# Designing a nanobody against a Rozella allomycis endonuclease V domain protein

The target is an endonuclease V domain-containing protein from Rozella allomycis.

Target sequence: MSTVIAGFDTSFTSTKSIAAIVILEYPSFKVLYQNYLVYEQSMEYKAGFLGQKECPKYFSLLNSSPIKPDIIFVDGFGLLHPEKYGSATRLGTTVEIPTIGVAKNLMETVVSVSRDDLKSSQENMVYLPSSSTNEILGVAWRNPPKFSKYIYISIGWGLLLEECIDWTRKCCIHRIPEPIRLADLYSRSIAREIEA

Starting nanobody, numbered sequentially along the chain: DVQLVESGGGLVQPGGSLRLSCAASGDDFSYLDIGWYRQAPGKQRELVATIFNDGITYYADSVKGRFTISRDNAKNTVYLQMNSLRPEDTAVYYCNAINISDPLNPERYWGQGTLVTVSS

All structures and effects described here are computed, and none has been confirmed by experiment.

## CDR3 and CDR2

The first design combines N99D and L104R in CDR3. The binder's Asn99 has no lasting contact, while Leu104 rests against target Leu79 and Ile155. The pair yields a much looser predicted binder than the starting sequence, which remains the working design. No reliable binding pose emerges, and either new charge could be responsible.

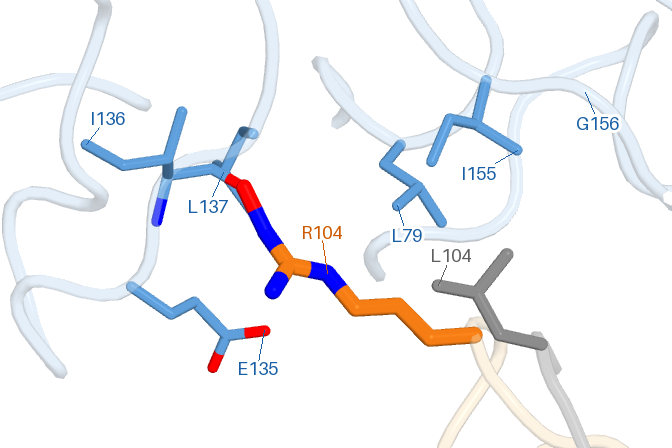
L104R near target Leu79, Glu135 and Ile155, with the old side chain gray, the new one orange and target residues blue. The close-ups each come from a single predicted structure, whose polar contacts are dashed; the text counts only contacts that most of the models share.

Next come Y58R and R108A. In CDR2, Tyr58 lies against target Phe59 and Ser60 and hydrogen-bonds to Asn63. In CDR3, Arg108 forms a salt bridge with target Glu96 and a hydrogen bond to the Thr93 backbone. This variant is predicted to bind far less tightly than the working design. Its placement is uncertain, but alanine can supply neither of arginine's polar interactions.

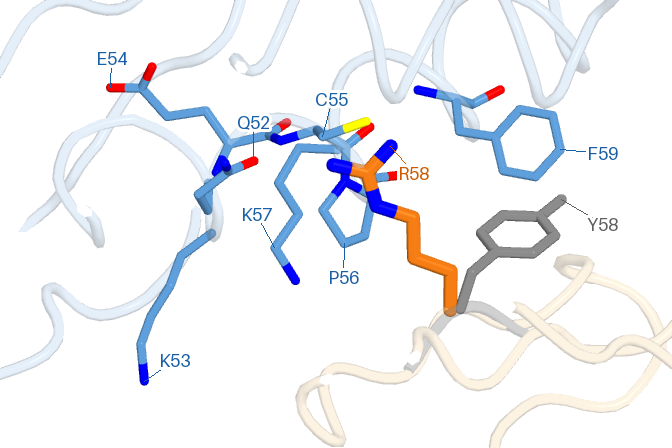
Y58R, overlaid on the earlier pose, near target Pro56 and Phe59.

The third design carries T50S, I56H, I98Q and P106K. Binder Thr50 has no stable contact, Ile56 meets target Gln52, Lys53 and Pro56, Ile98 grazes Thr93 and Thr94, and Pro106 sits against Thr93 and Trp157. The modelled hold becomes much looser, with no dependable pose. Making three nonpolar side chains polar may cost packing.

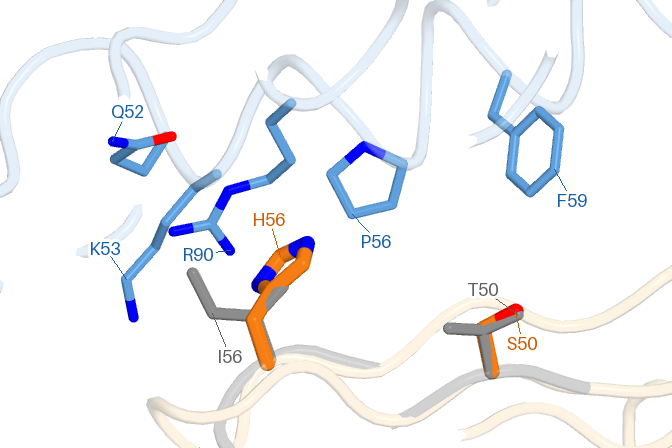
I56H and T50S, overlaid on the earlier pose, near target Gln52, Pro56 and Phe59.

## The Tyr85 loop and its surroundings

D33V, I100F, L104I and R108H follow. Target Tyr85 hydrogen-bonds to Asp33 of CDR1 and touches binder Ile100; binder Leu104 and Arg108 meet Leu79 and Glu96, respectively. Under these mutations, predicted affinity falls sharply, and the complex cannot be modelled reliably. One possible cause is that histidine, shorter and mostly neutral, replaces arginine poorly.

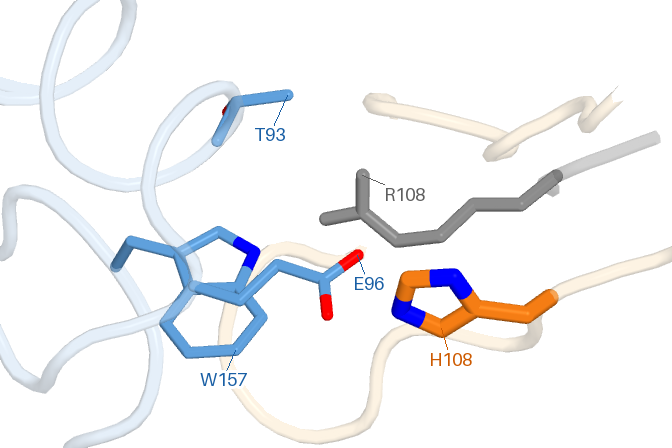
R108H beside target Thr93, Glu96 and Trp157.

The fifth design combines D33S, N53H, I56L and L104R. Binder Asp33 bonds to target Tyr85, Asn53 brushes Tyr85 and Arg90, Ile56 lies by Pro56, and Leu104 touches Leu79 and Ile155. The variant is predicted to bind more strongly and becomes the working design.

Ser33 only grazes target Tyr85 and binder Pro103 loses contact with it, but His53 now lies against it. Leu56 bridges target Pro56 and Arg90, and binder Arg108 adds a hydrogen bond to the Thr94 backbone. Arg104 keeps the Leu79 contact and forms a salt bridge with target Glu135, so its long stem and charged tip plausibly suit this mixed surface. Its presence here suggests that the first design suffered from N99D or from that particular pairing.

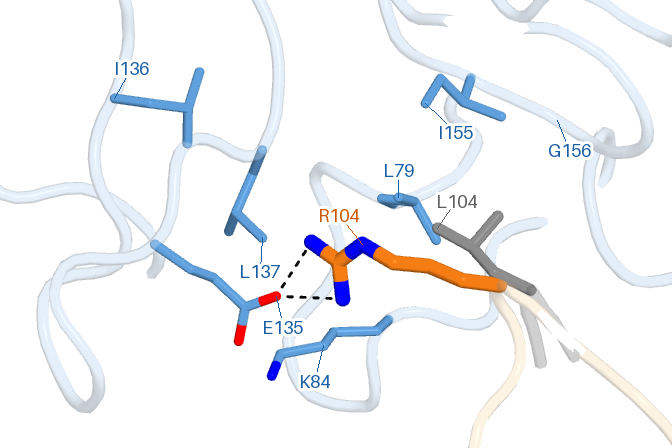
L104R among target Leu79, Glu135 and Ile155.

## The helical face and its edges

T57S and P106N alter a binder threonine that skims target Pro56 and the proline resting on Thr93 and Trp157. They yield a far looser predicted binder, without a trustworthy pose. Proline may matter both for packing and for restraining CDR3, though T57S could contribute.

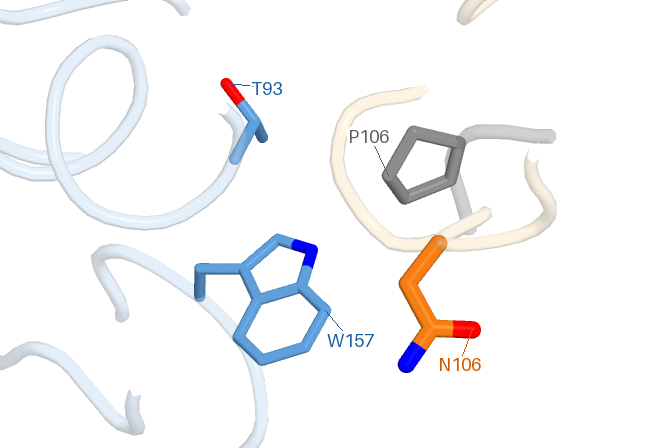
P106N beside target Thr93 and Trp157.

D54L and L56I change the binder's salt-bridge partner for target Arg90 and the leucine spanning Pro56 and Arg90. This variant is expected to bind much less tightly, and its position is unresolved. The starting design accommodates Ile56, which makes the lost negative charge the likelier cause.

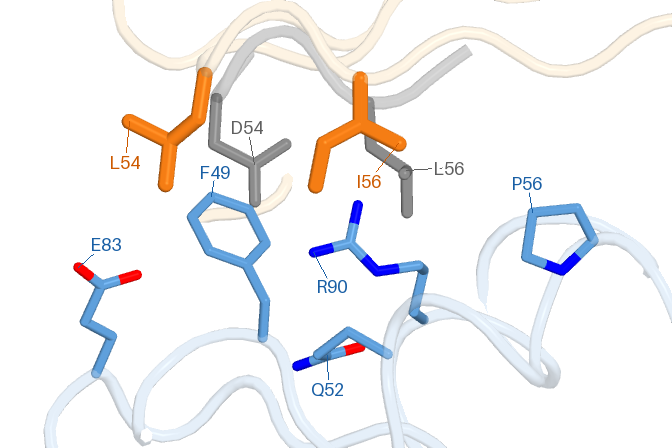
L56I and D54L, overlaid on the earlier pose, near target Pro56 and Arg90.

S33D and R104L restore two starting residues, replacing the serine at the edge of target Tyr85 and the arginine paired with Glu135. The computed hold loosens, so neither is kept. Asp33 regains its Tyr85 hydrogen bond and Leu104 its Ile155 contact, but these apparently do not repay the lost salt bridge. The comparison supports Ser33 and Arg104 as a pair.

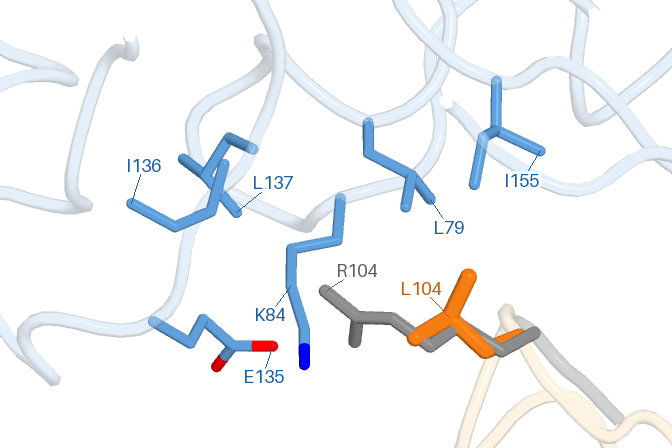
R104L among target Leu79, Glu135 and Ile155.

P106D and R108K act where binder Pro106 meets target Thr93 and Trp157, and Arg108 engages Glu96 and the Thr93 and Thr94 backbone. Predicted affinity drops steeply, and no credible pose is found. Lysine keeps the charge but lacks arginine's broad hydrogen-bonding group, while aspartate may be unwelcome near acidic Glu96.

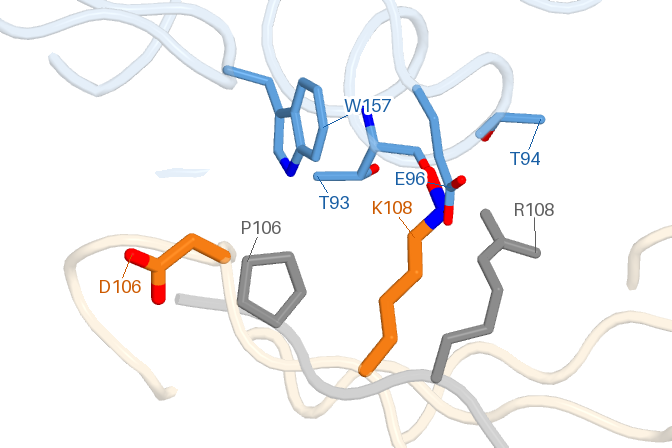
R108K and P106D near target Thr93, Thr94, Glu96 and Trp157.

The tenth design carries S33N, F52Y, P103L and R104K. Binder Ser33 grazes target Tyr85, Phe52 lies against Phe59 and Arg90, Pro103 touches Lys84, and Arg104 meets Leu79 and Glu135. Binding is predicted to be far weaker. With no settled pose, the cause stays open, although three of these mutations look conservative.

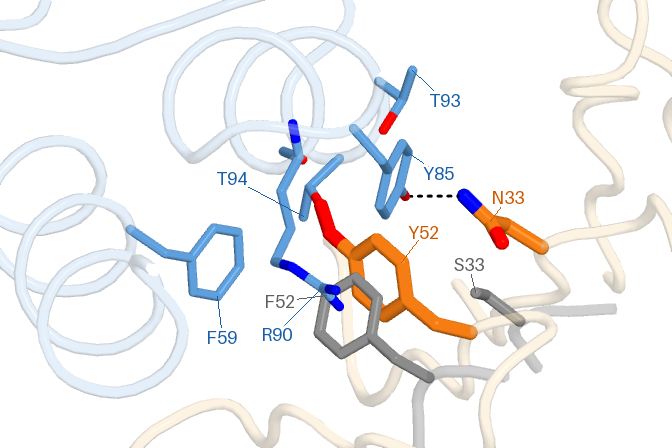
F52Y and S33N near target Phe59, Tyr85 and Arg90.

## The CDR3 tip and the CDR2 strand

D102N and N105Y replace two CDR3 residues that make no sustained contact with the target. They yield a tighter predicted binder, and both enter the working design. Neither new residue engages the target, while binder Arg104 loses its packing against Glu135 and Arg108 its bond to Thr94. The contacts do not explain the gain; an effect on loop shape or charge is possible.

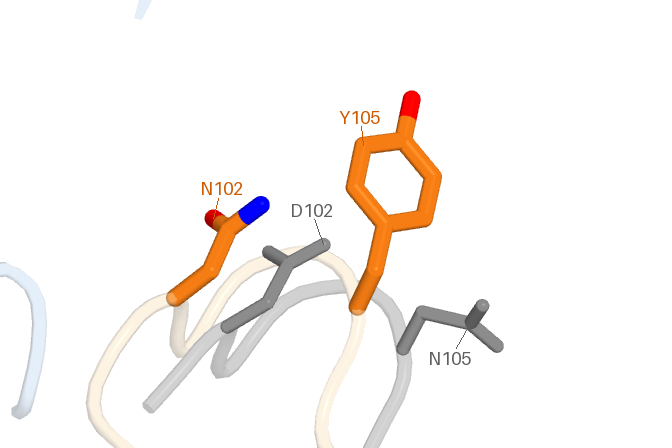
D102N and N105Y, with no target residue close enough to draw.

T57W and Y58L come next. Binder Thr57 skims target Pro56, while Tyr58 covers Pro56 and Phe59 and hydrogen-bonds to Asn63. The variant is predicted to bind more tightly and becomes the working design.

Trp57 still only skims the target, and Leu58 keeps the nonpolar contacts without the hydrogen bond. The nanobody's framework gains contacts: Leu47 meets target Phe59, Lys64 hydrogen-bonds to Ser60, and the Asp61 backbone bonds to Asn63. Binder Phe52 leaves Phe59. The smaller leucine may let the framework settle against this helix, though the two mutations are not tested separately.

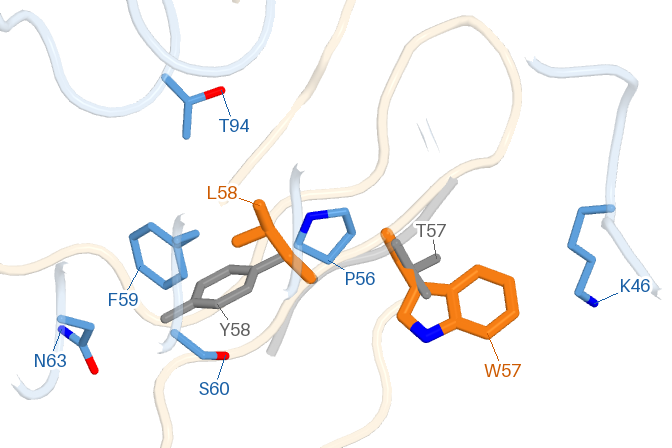
Y58L and T57W near target Pro56, Phe59, Ser60 and Asn63.

## Around Arg90 and Thr93

F52G and R108L replace the binder's ring against target Arg90 and its arginine linking Glu96 and Thr93. The modelled hold is much looser, with no reliable placement. Glycine probably leaves a gap, and leucine cannot form a salt bridge.

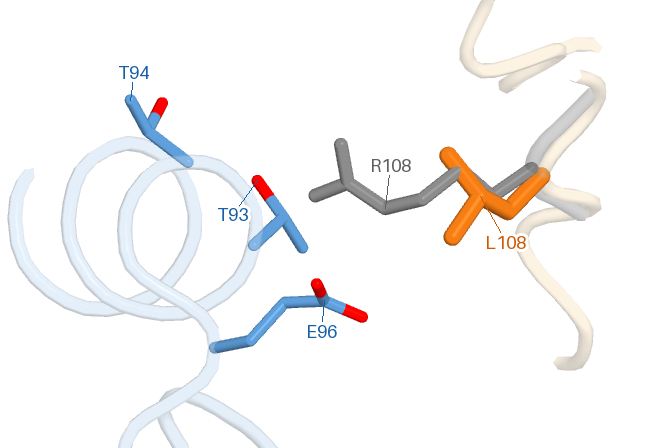
R108L, overlaid on the earlier pose, beside target Thr93, Thr94 and Glu96.

Another design combines S33F, L58A, I100R and R104N. Binder Ser33 and Ile100 border target Tyr85, Leu58 covers Pro56 and Phe59, and Arg104 engages Leu79, Glu135 and the Ile136 backbone. Expected affinity falls greatly, and the pose is uncertain. Alanine offers less packing, asparagine lacks arginine's charge and reach, and Arg100 may be repelled by target Lys84.

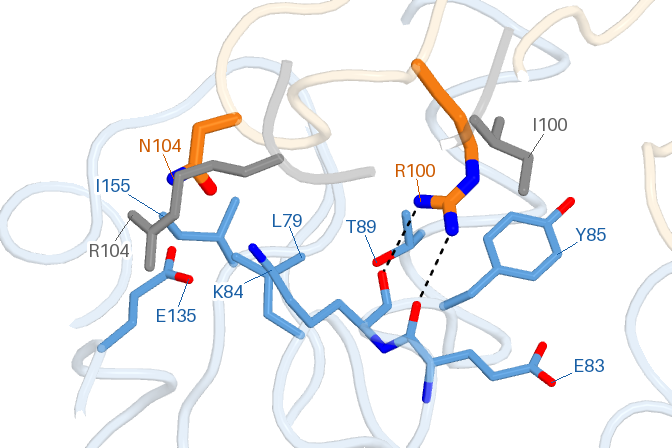
R104N and I100R near target Leu79, Lys84, Tyr85 and Glu135.

F52E, G55Y, I98V and R108Y are applied together. Binder Phe52 rests on target Arg90, Gly55 has no persistent contact, Ile98 brushes Thr93, and Arg108 pairs with Glu96. The variant is predicted to bind far less strongly, with no convincing pose. Glutamate might attract Arg90, but any such benefit seems outweighed, perhaps by losing the ring and the Glu96 salt bridge.

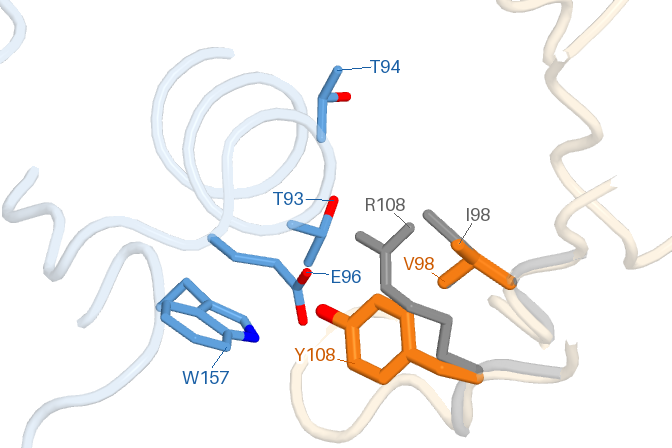
R108Y and I98V, overlaid on the earlier pose, near target Thr93, Glu96 and Trp157.

F52H and Y59W change the binder's phenylalanine against target Arg90 and a tyrosine that grazes Phe59 and Ser60. They yield a much looser predicted binder that cannot be placed reliably. Histidine may be too small and polar here, or tryptophan too bulky.

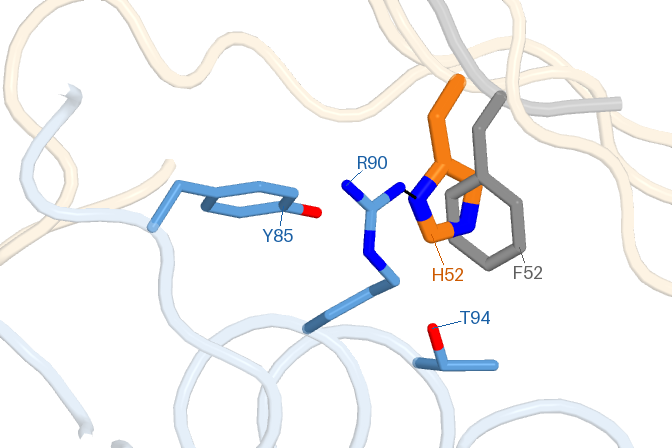
F52H near target Tyr85, Arg90 and Thr94.

## What the target wants

The best design carries D33S, N53H, I56L, T57W, Y58L, D102N, L104R and N105Y. Its interface is modelled with confidence, and its predicted binding is far stronger than at the start.

Final sequence: DVQLVESGGGLVQPGGSLRLSCAASGDDFSYLSIGWYRQAPGKQRELVATIFHDGLWLYADSVKGRFTISRDNAKNTVYLQMNSLRPEDTAVYYCNAINISNPRYPERYWGQGTLVTVSS

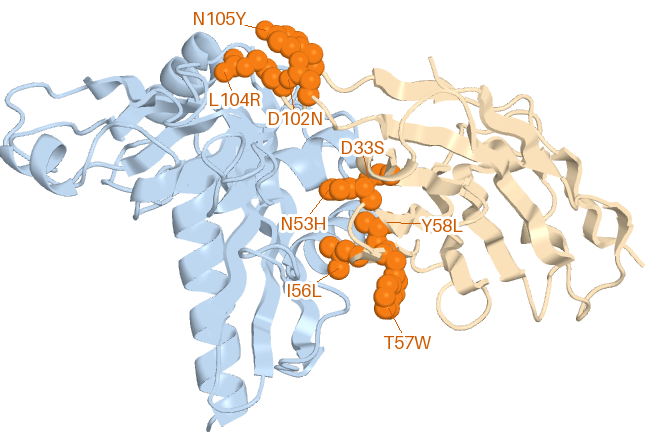
The whole final complex, with the target pale blue, the binder pale orange and the changed side chains as orange spheres.

The predictions favor charged partners for three target residues: binder Asp54 for Arg90, Arg104 for Glu135, and Arg108 for Glu96. Both binder arginines also hydrogen-bond to the target backbone.

Between these anchors, they favor close packing. Binder Leu47, Leu56 and Leu58 cover the Pro56 and Phe59 patch, Phe52 lies against Arg90, and Pro106 meets Thr93. Binder His53, Ile100 and Pro103 surround target Tyr85, while framework Asp61 and Lys64 add hydrogen bonds to Asn63 and Ser60.

The changes to avoid are replacements of binder Phe52, Asp54, Pro106 or Arg108. Every design that makes one, even with a similar residue, has much weaker predicted binding. Because these mutations always come with others, each position's individual importance remains an inference.